Substitutions in a minibinder against an SRPBCC domain-containing protein

The target is an SRPBCC domain-containing protein from Bacteroidota.

Target sequence: MKEKFVIQVLLKTSAKVLESKISTPAGLGEWFCEDVNEREGHYFFKWDNHEEKAALLAHKPFQFIRFKWSEDEENNLDTFFEIATEKDALTSNITLVITDFSYPEDKDNSVMMWEQQIVKLRRLIGS

Starting binder sequence: MASIEVTIIKDEDGGEFAPATITVDGDTVIMFFDRDDYDDLEELVEAALERAVEKMEELLEER

The predicted pose of the binder on its target:
């Protein structure tokens, strides 16, 4: 049974820059994976020699974008993955909040993959 | 059950960061802290632990 985990990252960037990197196929293809194609709410994320399909569940600009992996939908799993932003009211800092699900035995690997993606994102935006 | 773990990770380019992992009753939150945001390693670890404790308290209050 998959378990939820949350990753939080403080970023020193503008909301517009971050939104463009997390909510568009082109932006996601710069850090999340190698290439992204979107067709009618279906996202095709490419890594090396494989592709993963996800459906867009919801998008509220400057708040979050949420997806459902097609494999999880086919297996009737109550999961999603989400990239959200929270702006600190007192500073210009933005917290990136990632929510994802993994089997307990896969969680360390899933977190490590997110860590590598986050390093790429921080370098991309200069944070 | 509740726990906090802070580790120091170096990438191949020499960049250092500190994931702080908070677990409360199976719920996991990981917070990343970048070495470049702090004057030294002691400040990094202190900030990571302080923020992690605050997050743990929030998670416990939500229960």

All structures and binding effects described here are computed, not measured.

Q: Binder Val45 lies in the helix, its contacts unknown because the starting design cannot be reliably placed on the target. In which direction does V45L shift affinity?

A: Neither; predicted affinity is about the same. The larger leucine leaves the placement unresolved, and the starting design remains the incumbent, the best so far.

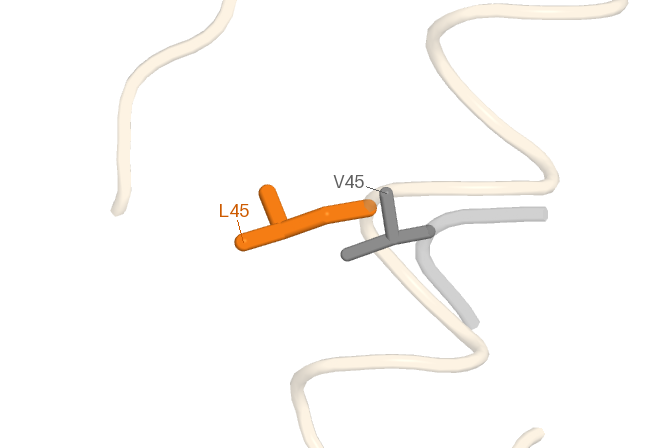
V45L, with the old side chain gray and the new one orange; target residues, otherwise blue, are too distant to appear. In every panel, a dashed line is a polar contact in that particular model; the description keeps to bonds found in a majority of the models.

Q: Binder Ile30, in strand 3, likewise has no defined contacts. What does I30N do to complex formation?

A: Complex formation is predicted to be disfavoured. No reliable pose shows why, though a polar amide may be a poor replacement for hydrophobic surface.

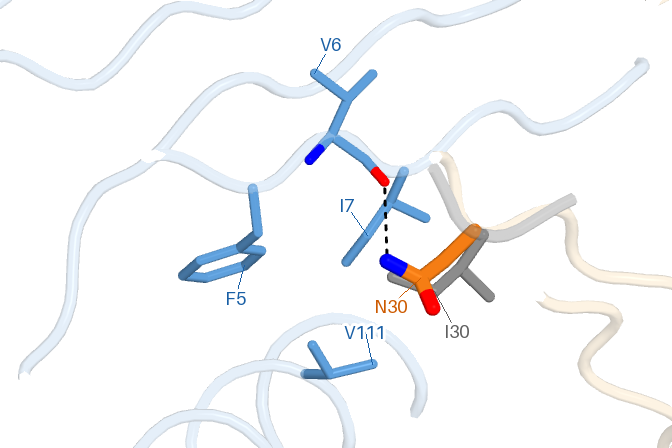
I30N with target Phe5, Val6, Ile7 and Val111.

Q: Binder Ile9, in strand 1, has no established partner. How would binding shift with I9V?

A: It is predicted to stay about level. Trimming the side chain by a carbon leaves the binding mode uncertain.

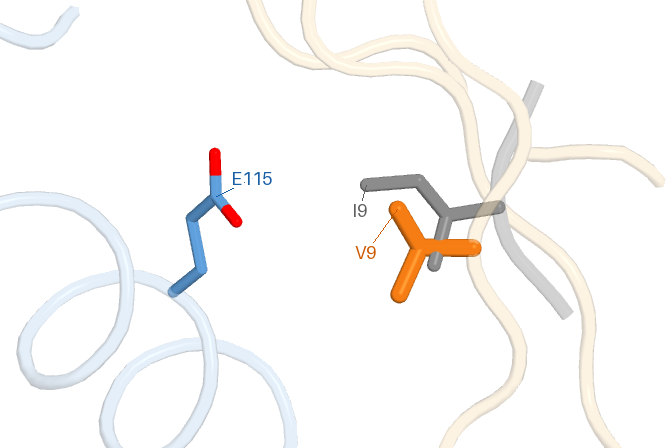
I9V with target Glu115.

Q: I9R+I30E puts charges in place of both those isoleucines, whose contacts are undetermined. Which way does affinity move?

A: Downward, by prediction, and still without a dependable pose. Charges may disturb the binder's fold or its binding face, but neither substitution can be singled out.

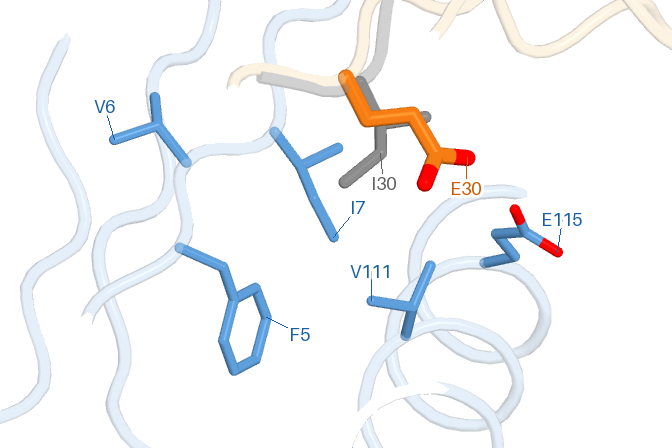
I30E with target Phe5, Val6, Ile7, Val111 and Glu115.

Q: Binder Lys55, in the helix, has no assignable contacts. How does K55S affect complex formation?

A: It is predicted to leave it essentially unaffected. Removing the long, charged side chain does not settle where the binder sits.

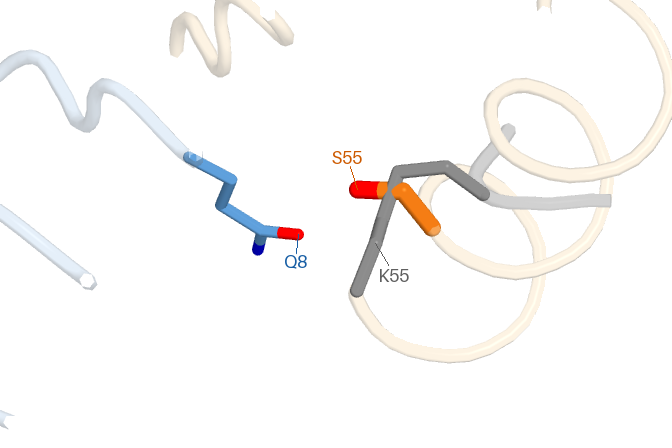
K55S with target Gln8.

Q: Binder Phe32 is in strand 3, its partners also unknown. How would binding shift if the binder took on F32I?

A: It is predicted to strengthen, and this mutant becomes the incumbent. A credible complex emerges, with Ile32 against target Ile7 and Val9 and its backbone hydrogen-bonded to that of target Gln8. The smaller, β-branched isoleucine probably lets the binder and target strands pair where a ring fits poorly.

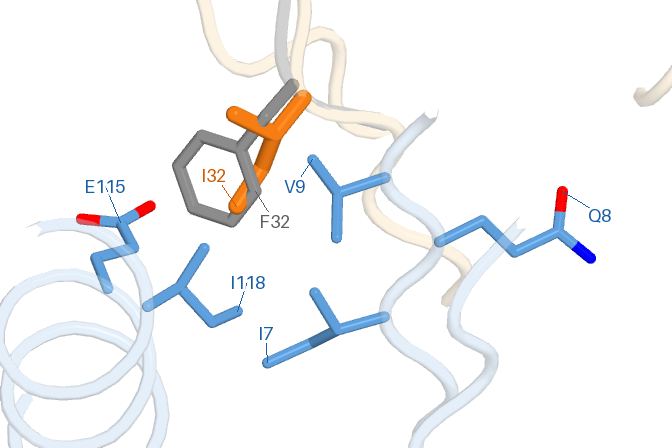
F32I with target Ile7, Gln8, Val9, Glu115 and Ile118.

Q: Binder Glu12, in a loop, makes no lasting contact with the target. In which direction does E12M move affinity?

A: Neither; affinity is expected to hold. Methionine finds no steady partner either, so this position seems to contribute little.

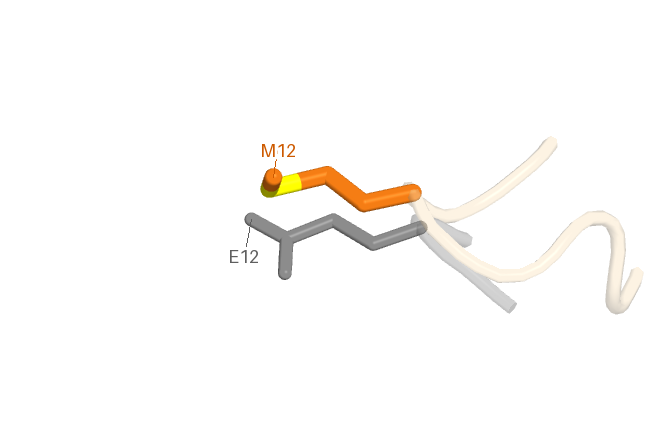
E12M, with no target residue near enough to draw.

Q: Binder Pro19, in strand 2, grazes target Glu115. Binder Ile30 rests on target Phe5, Ile7 and Val111, with backbone hydrogen bonds to Val6 and Gln8. What does P19Q+I30H do to complex formation?

A: It is predicted to be disfavoured, and the pose becomes uncertain. Polar histidine plausibly suits the hydrophobic patch poorly, in line with I30N, although P19Q may contribute.

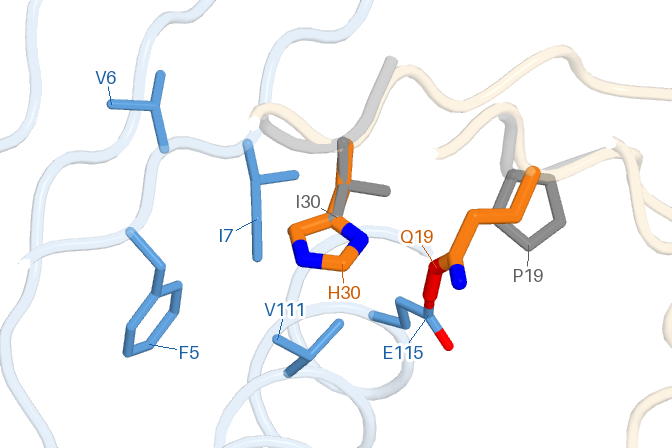
P19Q+I30H with target Phe5, Val6, Ile7, Val111 and Glu115.

Q: Binder Ile30 covers that patch, while Asp34, further along strand 3, forms a salt bridge with target Arg122. How would binding respond to I30E+D34N?

A: It is predicted to weaken greatly, leaving no trustworthy pose. Placing a charge on hydrophobic surface and neutralising a salt-bridge partner could both be costly.

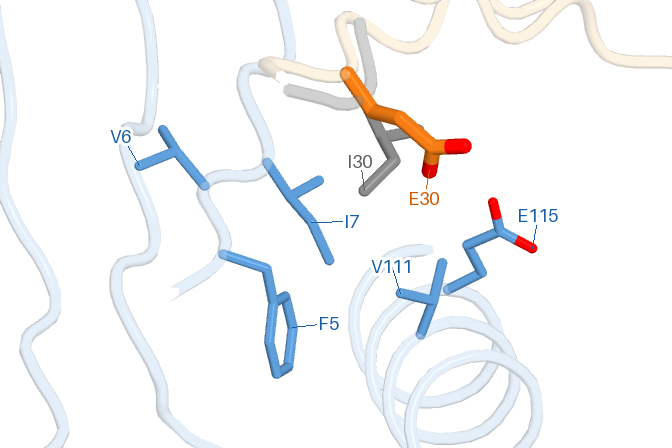
I30E with target Phe5, Val6, Ile7, Val111 and Glu115.

Q: Binder loop residue Asp13 makes a salt bridge with target Arg123, and binder Met31, in strand 3, brushes target Gln8. Which way does D13Y+M31N shift affinity?

A: Downward; predicted affinity drops. Tyr13 lies against Arg123 without the charge pairing, Asn31 only skims Gln8, and binder Phe17 trades target Glu115 for Arg122. The lost salt bridge or asparagine's low strand propensity might be responsible.

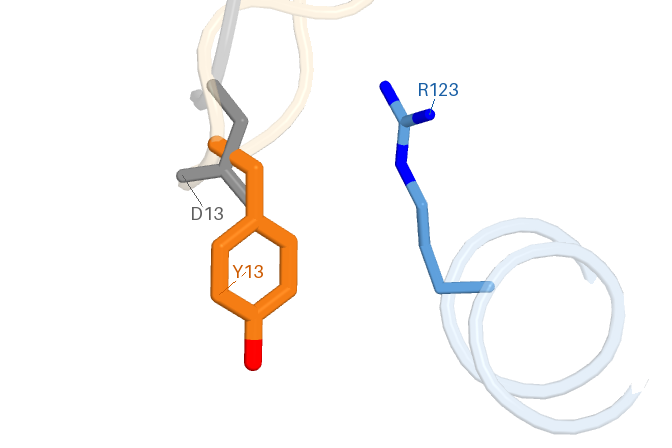
D13Y with target Arg123.

Q: Binder Ile32 contacts target Ile7 and Val9 and the Gln8 backbone. How does I32Y affect complex formation?

A: It is predicted to be disfavoured. Tyr32 keeps those contacts and hydrogen-bonds to target Glu115, and binder Val29 reaches target Val6. However, binder Asp11 and Phe17 leave target Val119, and Phe17 also leaves Glu115. The ring may prop the binder away from the target helix, outweighing the new bond.

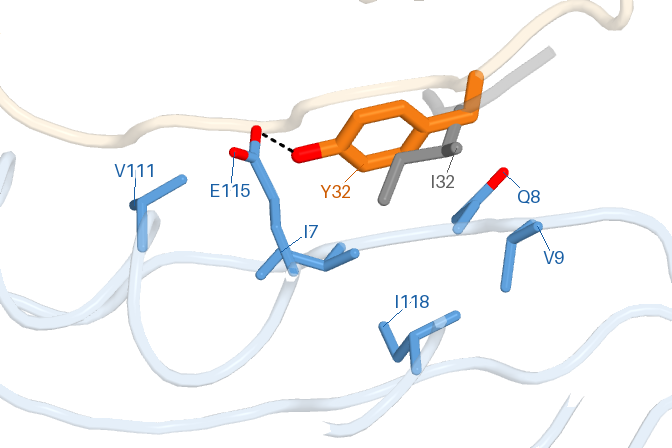
I32Y with target Ile7, Gln8, Val9, Val111, Glu115 and Ile118.

Q: How would binding shift with I32G, which removes the side chain lying on target Ile7 and Val9?

A: It is expected to weaken sharply, and the binder can no longer be placed reliably. Glycine probably leaves a gap and loosens the strand. Taken with phenylalanine and tyrosine, this suggests that the site prefers intermediate bulk.

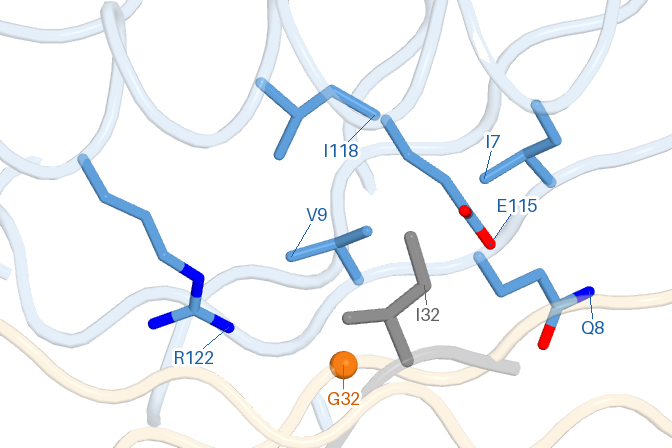
I32G with target Ile7, Gln8, Val9, Glu115, Ile118 and Arg122.

Q: Binder Met31 has only a glancing contact with target Gln8. In which direction does M31R shift affinity?

A: Steeply downward, by prediction, and the defined pose disappears. So slight an original contact does not explain so large a loss.

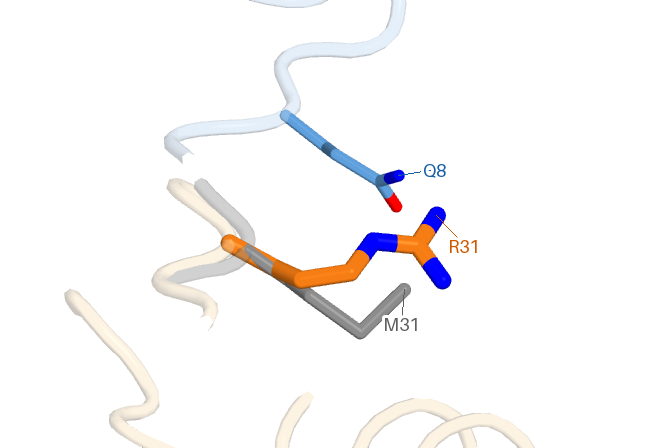
M31R with target Gln8.

Q: Binder Asp34 leans on target Arg122 and pairs with its charge. What does D34Y do to complex formation?

A: It is predicted to be strongly favoured, making this mutant the incumbent. Tyr34 sits against both target Val9 and Arg122, while binder Asp36 takes up a salt bridge to that arginine. The ring apparently adds hydrophobic coverage while a neighbour preserves the charge pairing.

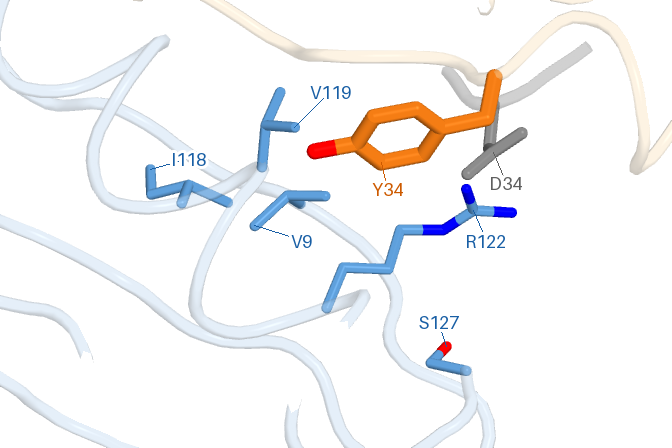
D34Y with target Val9, Ile118, Val119, Arg122 and Ser127.

Q: Binder Asp13 nestles against target Arg123 in a salt bridge, and binder Lys55 just reaches target Gln8. How would binding change with D13L+K55R?

A: It is predicted to change little, so the incumbent stays. Leu13 still touches Arg123, but the salt bridges from binder positions 11 and 13 vanish, while Arg55 hydrogen-bonds to Gln8. Gains and losses may cancel.

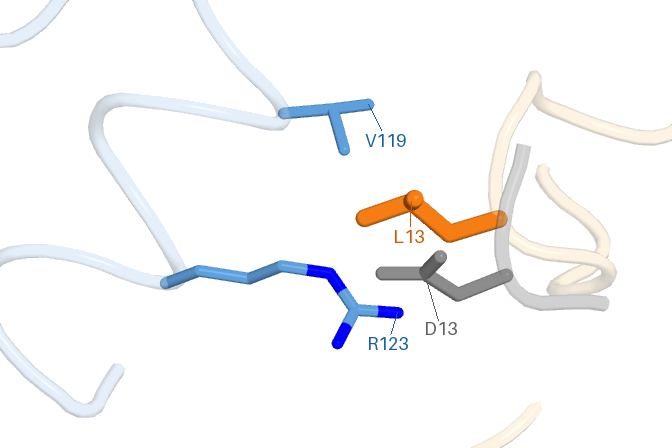
D13L with target Val119 and Arg123.

Q: Binder Ile30 spans target Phe5, Ile7 and Val111. Which way does I30M move affinity?

A: Downward; predicted affinity falls a long way. Met30 retains Val111 and the backbone bonds but loses Phe5 and Ile7. Binder Thr28 also leaves Phe5, and the hold on target Arg123 loosens. New contacts, including a salt bridge from binder Arg51 to target Asp88, do not compensate. Isoleucine's branched shape seems to matter as well as its hydrophobicity.

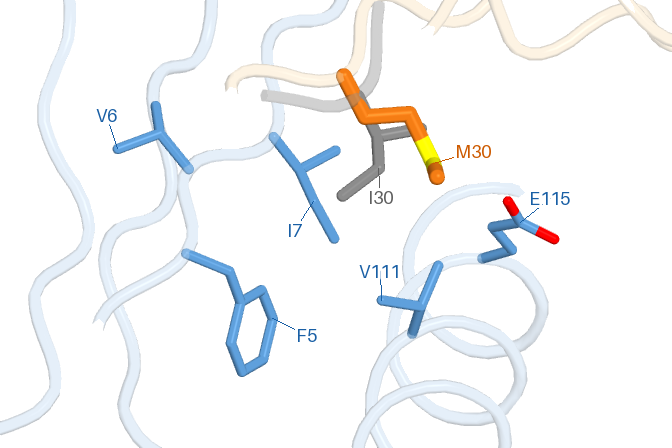
I30M with target Phe5, Val6, Ile7, Val111 and Glu115.

Q: In the binder's loops, Gly26 has no persistent partner and Asp37 forms salt bridges with target Lys12 and Arg122. How does G26K+D37E affect complex formation?

A: It is predicted to be favoured, and both substitutions join the incumbent. Lys26 lightly contacts target Glu3 and Lys4, while Glu37 keeps only the bridge to Arg122. The longer acid may reach the arginine more comfortably, or the lysine may be drawn to Glu3, but neither effect is isolated.

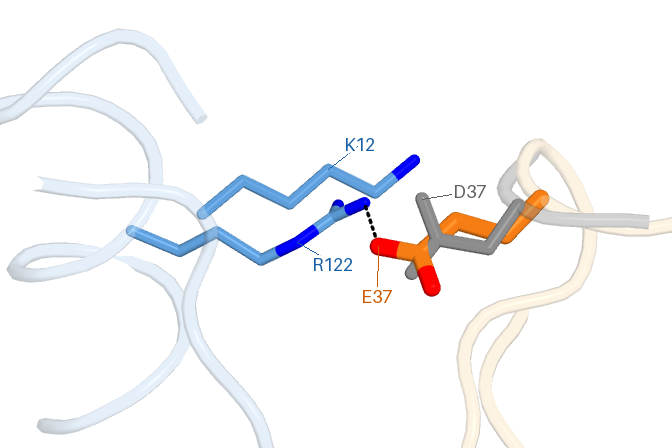
D37E with target Lys12 and Arg122.

Q: Binder Glu37 now pairs with target Arg122. How would binding shift with E37L?

A: It is predicted to weaken greatly. Leu37 meets target Lys12 instead, and binder Asp11, Asp13 and Phe17 lose interactions with target Val119, Arg123 and Glu115, respectively. An acid here probably helps anchor the binder along the target helix.

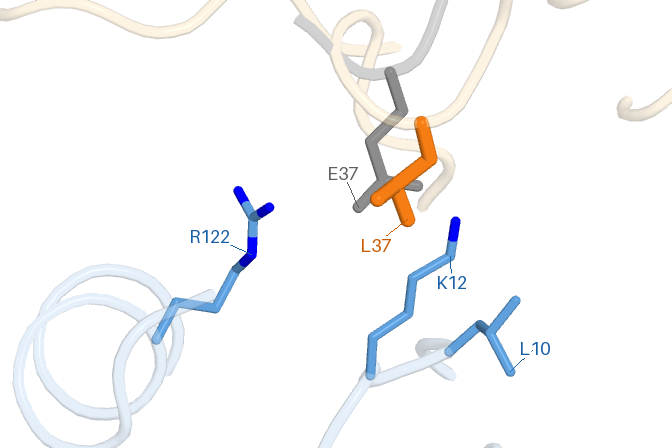
E37L with target Leu10, Lys12 and Arg122.

Q: Binder Met31 grazes target Gln8, and Glu57, in the binder helix, has no stable target contact. In which direction does M31K+E57A shift affinity?

A: Neither; predicted affinity is about unchanged, and the incumbent stands. Lys31 hydrogen-bonds to Gln8, while Ala57 remains uninvolved. Positive charge alone therefore seems unlikely to explain the M31R result.

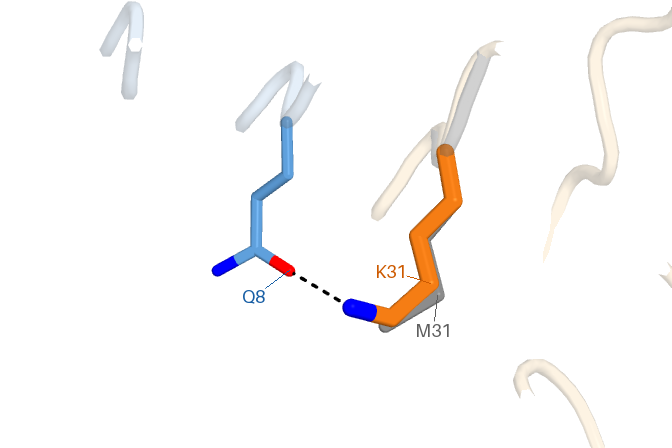
M31K with target Gln8.

The best design overall carries G26K+F32I+D34Y+D37E. It has a confidently modelled interface and is predicted to bind far better than the starting design.

Final binder sequence: MASIEVTIIKDEDGGEFAPATITVDKDTVIMIFYRDEYDDLEELVEAALERAVEKMEELLEER

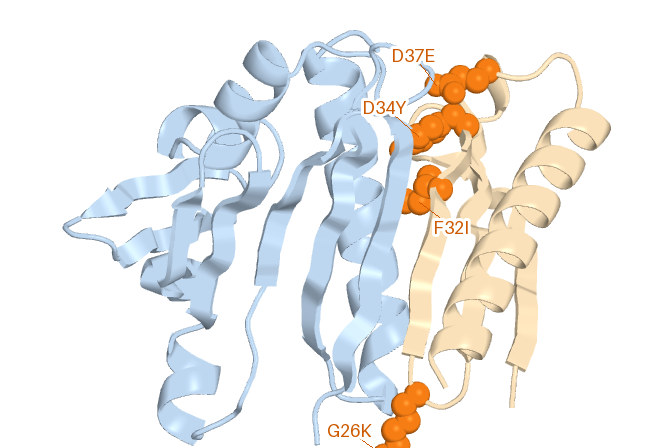
The final complex, with the target pale blue, the binder pale orange and the substituted side chains as orange spheres.

The predictions favour a binder whose strand 3 pairs with the backbone of target Val6 and Gln8, through binder Thr28, Ile30 and Ile32. Isoleucine is preferred at position 30, against target Phe5, Ile7 and Val111, and at 32, against Ile7 and Val9. Tyrosine at binder position 34 extends this surface over target Val9 and Arg122.

Along the target helix, the favoured design sets binder Phe17 against Glu115 and Val119, Pro19 against Glu115, and Thr28 in a hydrogen bond with Lys107. Binder acids meet the target's arginines, with Asp11 and Asp13 at Arg123, and Asp36 and Glu37 at Arg122.

The predictions argue against polar residues or methionine at binder position 30, aromatic rings or glycine at 32, arginine at 31, and leucine in place of the acid at 37. They favour a snug hydrophobic fit bordered by acids, and give little reward for an extra hydrogen bond that disturbs that fit.